Scientist: The target is a ParB/Sulfiredoxin domain-containing protein from Erysipelotrichaceae: MINKKVHISKIHFTYVESEALIDSIAKRGVAIAVQVNMHDDYYECVDGNKRLTACKILSLQDKKFEMVPVMIMNDYSKAGSAFWGNTQNKH

The starting nanobody, numbered sequentially, is: QVQLQESGGGLVQAGGSLRLSCAASGRPISEYSMGWYRQAPGKERELVATIPPKDIKFYADSVRGRFTIARDNAKNTVYLQMNSLNPEDTAVYYCNALRYHPDDFRVDRYWGQGTQVTVSS

This is the structural model for those sequences.
Amino acid sequence: MINKKVHISKIHFTYVESEALIDSIAKRGVAIAVQVNMHDDYYECVDGNKRLTACKILSLQDKKFEMVPVMIMNDYSKAGSAFWGNTQNKH
Amino acid sequence: QVQLQESGGGLVQAGGSLRLSCAASGRPISEYSMGWYRQAPGKERELVATIPPKDIKFYADSVRGRFTIARDNAKNTVYLQMNSLNPEDTAVYYCNALRYHPDDFRVDRYWGQGTQVTVSS
């Protein structure tokens, strides 16, 4: 698993609102990284649609919310080229 | 404290057009992300369109190309132009205002009471 910050425009997710998460993220930022699978030119949300939705809403007001902490769940660093094999299978 | 009043709903035939208005009072809308949501019977409320203070408008995929959101800060009003309506657009439409306060990390959200849109086949 790889942790980093990714611009929200690169993440495909389902829009799901939570007022509590909007309030929480406004105050504290994203405490728990959003889980994603990395593809060639985008990230796919596995878990964290509500956090991403909150970040999207807040980013329309303040650009600091555009960079989202993510955990890449399809980490292939130990297996070498496994990342490329996984992207071939997902289409 | 922002009060929102929707208007312009009604009955329209499929393929028709309707324009919704949301008049705001209490505070200027110029610093708010203004949005339209809708709720059909038995379904959850969903985002239709949003227009931020400074940035690009956003639309749900189901309405892209058919609906247009616009704001008029001088009139403190936001609009939703709805074209090529179909029966699945039938819902109560709600206006929403959202403001993030970066100095104290607080979010204010306000909702209107809604206006009914009914699209007959």

Colleague: All structures and binding outcomes here are computational estimates, and none has been measured.

Scientist: What does R106D do? This CDR3 arginine has no consistent contact with the target.

Colleague: The variant ranks lower than the starting sequence and has no reliable pose. Contacts don't explain this, though reversing the charge may disturb the loop.

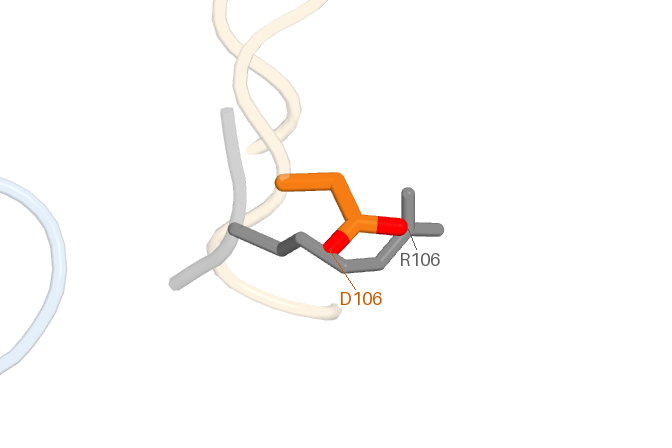
R106D, with no target residue near enough to draw; close-ups show old side chains gray, new ones orange and target residues blue. These views use one predicted model apiece and draw its polar contacts as dashes; the text counts only contacts that most of the models share.

Scientist: What about F58Y, D103A and F105K? In CDR2, F58 touches target K56 and L60. In CDR3, F105 touches target K27, while D103 has no regular partner.

Colleague: This ranks higher and becomes the parent sequence. Y58 keeps target K56, K105 keeps K27, and A103 stays free. Binder W111 gains a hydrogen bond to target E19, which may help, but no single edit can take the credit.

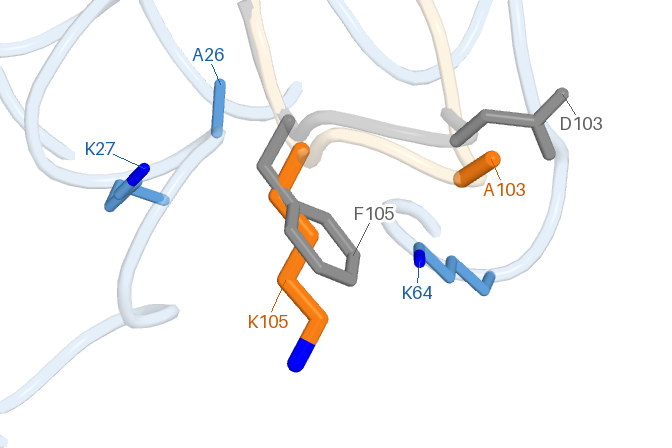
F105K and D103A, with target A26, K27 and K64.

Scientist: And S33T, Y58W and K105W? S33, in CDR1, hydrogen-bonds to target Q61, while Y58 and K105 meet target K56 and K27.

Colleague: The variant ranks far lower. T33 adds contact with target L60 and both tryptophans keep the old partners, but binder Y100 loses target K64. The bulky rings may shift the fit.

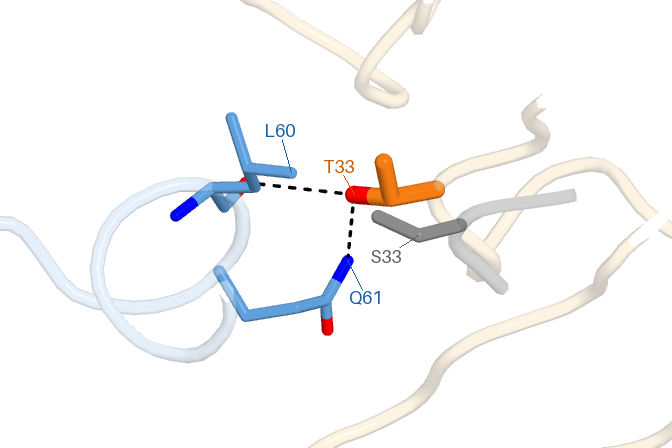
S33T, with target L60 and Q61.

Scientist: Suppose Y58W comes with K105Y, again replacing the residues against target K56 and K27?

Colleague: That also ranks far lower. W58 keeps K56 and Y105 adds target A26, while binder R109 trades its salt bridge to target D23 for one to E17. The recurring tryptophan is a suspect, though it isn't isolated.

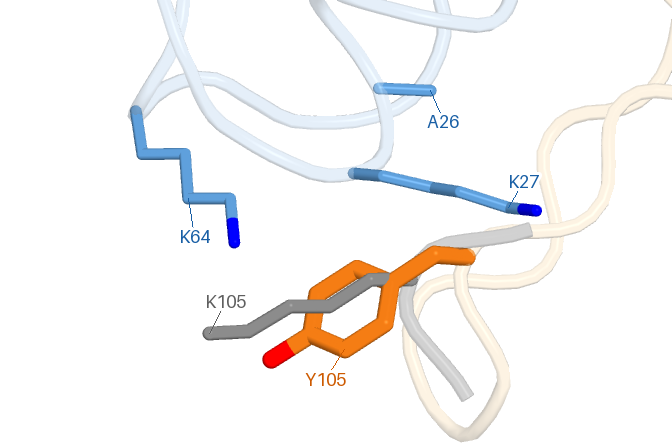
K105Y, with target A26, K27 and K64.

Scientist: How about Y32M, D104E and V107I? Y32 grazes target Q61, D104 has no stable contact, and V107 rests against target I22.

Colleague: Together they rank far below the parent sequence. M32 and E104 have no lasting partners, and I107 reaches target A26 and L58 as well as I22. Binder Y100 loses target K64, so the larger isoleucine might crowd its neighbor.

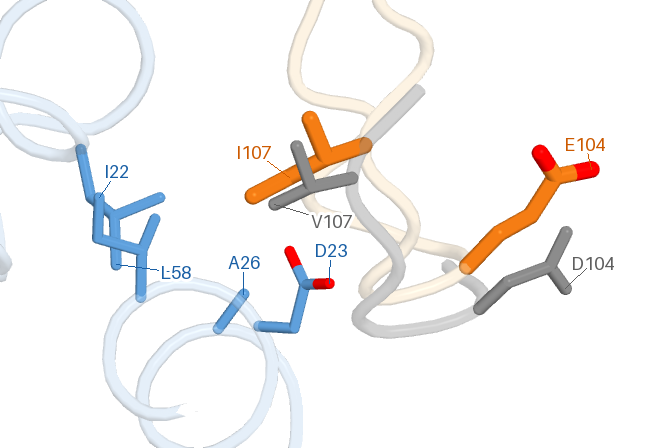
V107I and D104E, with target I22, D23, A26 and L58.

Scientist: What happens with Y100P? This CDR3 tyrosine lies against target A26, Q61, D62, K64 and F65, hydrogen-bonding to K64 and, through its backbone, to Q61.

Colleague: It ranks far lower, and the model can't place it confidently. Proline removes both the ring and the backbone NH, and restricts the loop's shape, so it probably dismantles an anchor.

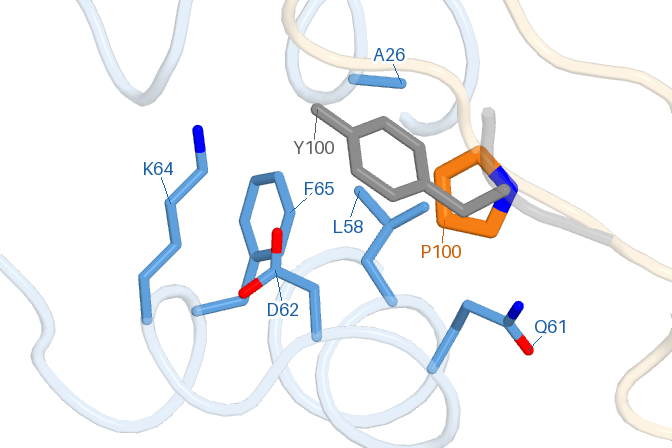
Y100P, with target A26, L58, Q61, D62, K64 and F65.

Scientist: And R109K? The CDR3 arginine forms salt bridges with target E19 and D23.

Colleague: Despite keeping the charge, it ranks far lower. K109 holds only D23, and the hydrogen bonds from binder S33 to target Q61 and binder W111 to target E19 disappear. Arginine's broad guanidinium group probably spans this acidic patch better than lysine's amine.

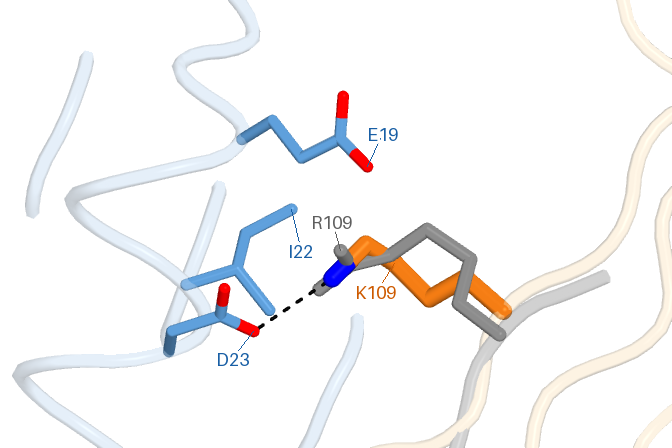
R109K, with target E19, I22 and D23.

Scientist: What about P52F with Y100D? P52, in CDR2, touches target L60, and Y100 sits among target A26, Q61, D62, K64 and F65.

Colleague: The pair ranks far lower, with no dependable pose. Aspartate removes the ring and would bring negative charge near target D62. That could be enough, so phenylalanine's effect remains unknown.

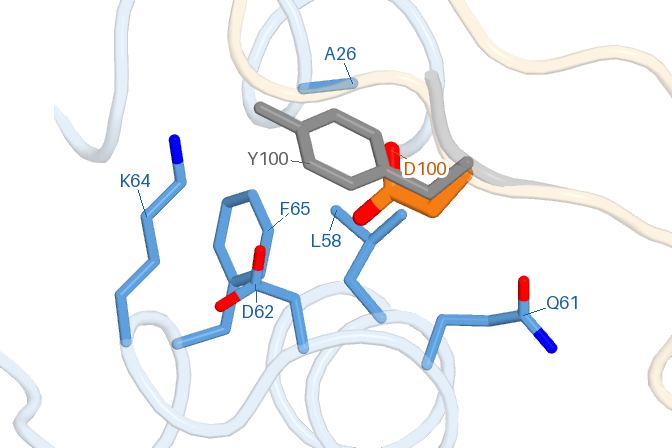
Y100D laid onto the earlier design's pose, with target A26, L58, Q61, D62, K64 and F65.

Scientist: How does R109G fare, replacing the arginine paired with target E19 and D23?

Colleague: It ranks far lower, and its placement is uncertain. Glycine offers those carboxylates no side chain and may also loosen the loop.

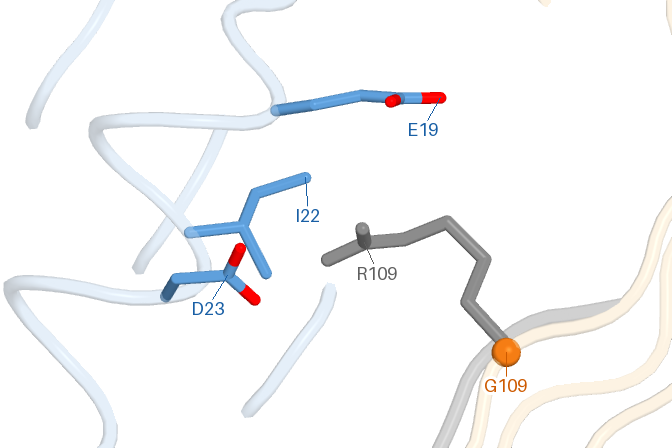
R109G laid onto the earlier design's pose, with target E19, I22 and D23.

Scientist: And P52L alone, replacing the proline against target L60?

Colleague: This variant ranks far higher and becomes the parent sequence. L52 still meets L60, but the interface rearranges. Binder T50 gains target Y15, binder L47 gains target E17, and binder E31's backbone hydrogen-bonds to target Q61. Binder S33 loses its bond to Q61, and binder Y58 moves from target K56 to Y15. Leucine probably suits the hydrophobic L60 while freeing CDR2 to settle differently.

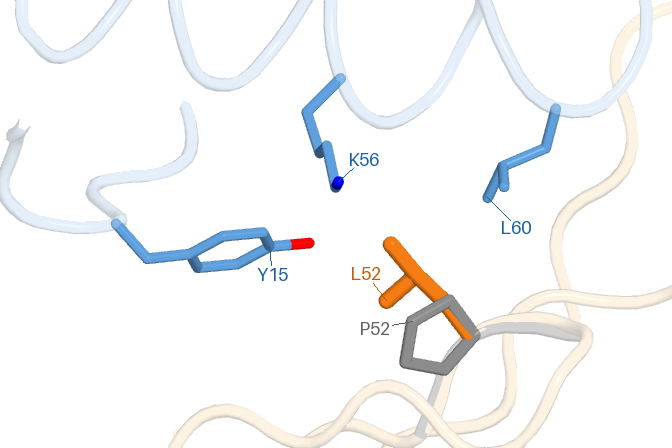
P52L, with the old binder laid onto the new pose, and target Y15, K56 and L60.

Scientist: What of P53L, H101N and K105P? P53 touches target L60, H101 has no regular partner, and K105 meets target K27.

Colleague: The ranking is essentially unchanged, so the parent sequence stays. L53 reaches target L60 and Q61, N101 stays free, and P105 shifts to target A26. Binder L52 and I56 gain hydrophobic contacts, but binder E31 and Y100 lose hydrogen bonds. Gains and losses may cancel.

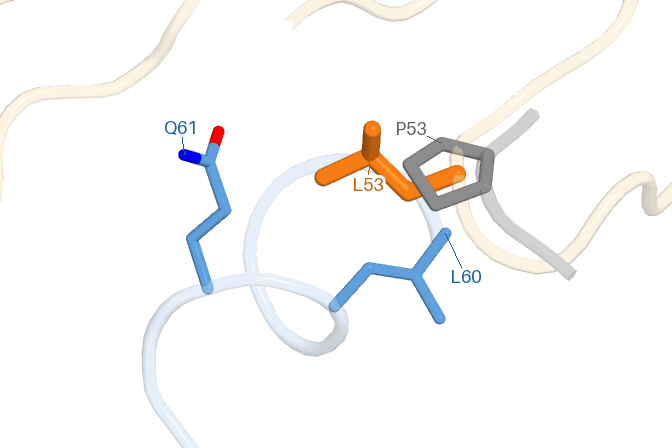
P53L, with target L60 and Q61.

Scientist: And S33E with Y58W? S33 now just brushes target L60, and Y58 lies against target Y15.

Colleague: They rank far lower. E33 hydrogen-bonds to Y15 but sits near target E17, where like charges probably repel. W58 keeps Y15, while binder T50 loses it. Either edit could be responsible.

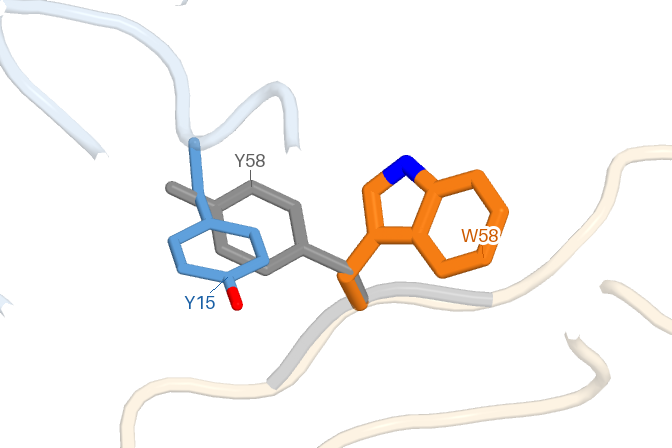
Y58W, with the old binder laid onto the new pose, and target Y15.

Scientist: Suppose P53L comes with K57I? P53 touches target L60, while binder K57, also in CDR2, has no consistent contact.

Colleague: That ranks higher, and both edits enter the parent sequence. L53 touches target L60 and Q61, binder L52 gains target I57, and binder I56 gains target L60. The new isoleucine has no steady partner. Fuller hydrophobic coverage may help, but these contacts also appear in the earlier P53L variant that ranks level, so the accompanying edits seem to matter.

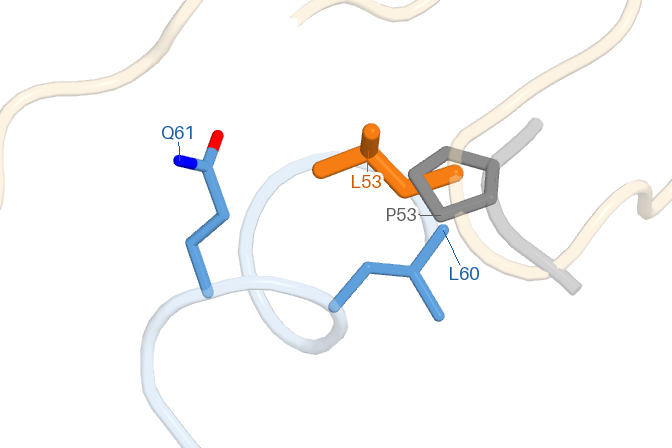
P53L, with target L60 and Q61.

Scientist: What about Y100S and P102I? Y100 now contacts target A26, L58, Q61, D62 and F65, and P102 touches Q61 and D62.

Colleague: The variant ranks lower. I102 keeps the proline's partners. S100 keeps the backbone hydrogen bond to Q61 and adds a side-chain one, but loses the ring's packing. Polar bonding probably can't replace that coverage, though I102 may contribute to the drop.

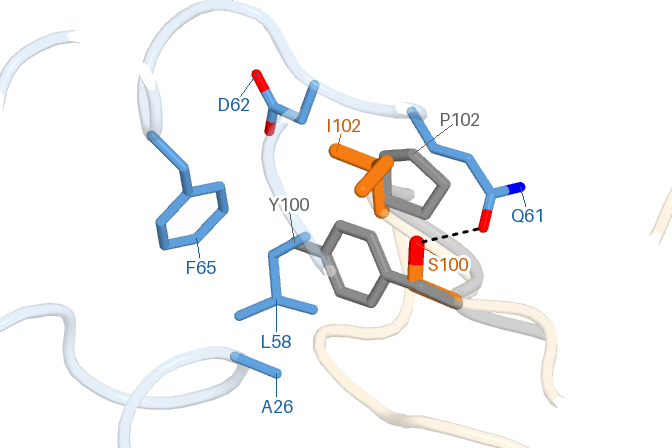
Y100S and P102I, with target A26, L58, Q61, D62 and F65.

Scientist: And T50F with R99H? T50, in CDR2, rests against target Y15, and R99, in CDR3, only skims target Q61.

Colleague: These rank far lower. F50 touches target Y15 and I57, H99 remains marginal, and binder V107 loses target I22. The large ring may nudge the nanobody out of position, but the edits aren't separated.

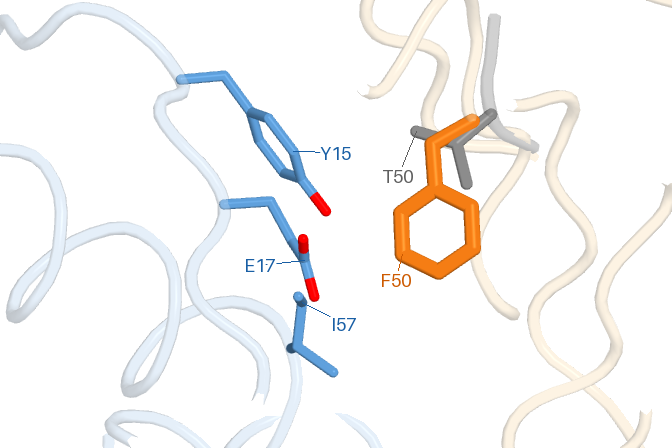
T50F, with target Y15, E17 and I57.

Scientist: How about R109P? The arginine now lies along target E19, hydrogen-bonds to its backbone and forms a salt bridge with target D23.

Colleague: It ranks far lower, without a convincing pose. Proline offers neither charge nor hydrogen-bond donors. With lysine and glycine also ranking far lower, the site appears to need arginine's particular reach and shape.

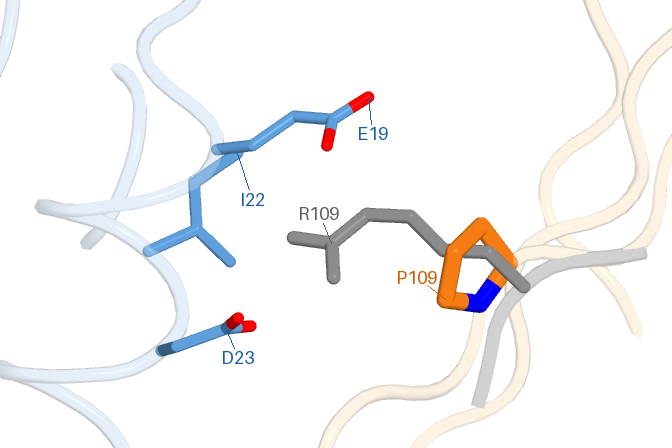
R109P laid onto the earlier design's pose, with target E19, I22 and D23.

Scientist: And Y58L, replacing the tyrosine against target Y15?

Colleague: The variant ranks far below the parent sequence. The leucine still touches Y15, but binder V107 loses target I22. A tyrosine-sized ring may fit Y15 better and steady the whole pose, which would also agree with the tryptophan variants.

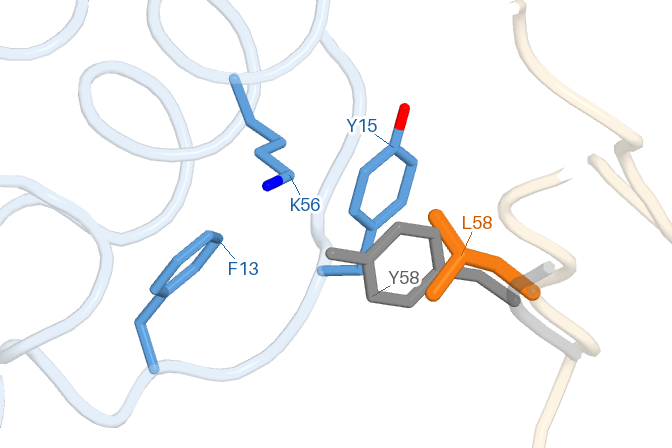
Y58L, with target F13, Y15 and K56.

Scientist: Which design ranks highest overall?

Colleague: The one carrying P52L, P53L, K57I, F58Y, D103A and F105K. It ranks far higher than the start and has a confidently predicted interface: QVQLQESGGGLVQAGGSLRLSCAASGRPISEYSMGWYRQAPGKERELVATILLKDIIYYADSVRGRFTIARDNAKNTVYLQMNSLNPEDTAVYYCNALRYHPADKRVDRYWGQGTQVTVSS

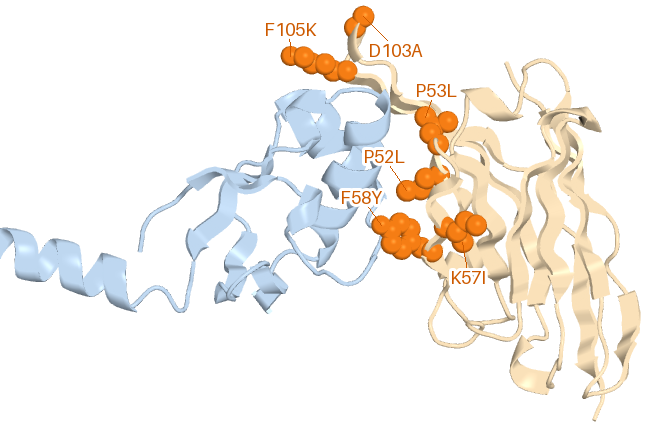
The final complex, with the target pale blue, the binder pale orange and side chains that differ from the start as orange spheres.

Scientist: So what does this target want from a binder?

Colleague: The predictions favor hydrophobic CDR2 side chains over the target's helical surface around I57 and L60. Leucine at binder position 52 is the clearest gain, accompanied by binder L53 and I56. Target Y15 is covered by binder L47, T50 and Y58, and framework Y37 hydrogen-bonds to target E17.

In CDR3, they favor tyrosine at 100, with its ring against target A26, L58 and F65 and its backbone bonded to Q61. They also favor arginine at 109, facing the acidic target residues E19 and D23. Binder V107 against target I22 supports these anchors, while position 105 seems more tolerant.

The predictions argue against proline at 100, replacing R109 even with lysine, leucine at binder position 58 and aspartate at 106. With less certainty, because the edits come in combinations, they disfavor small side chains at 100, tryptophan at 58, a bulky ring at 50 and an acid at 33 near target E17. Extra contacts alone don't ensure better predicted binding, as several variants gain some locally while losing others elsewhere.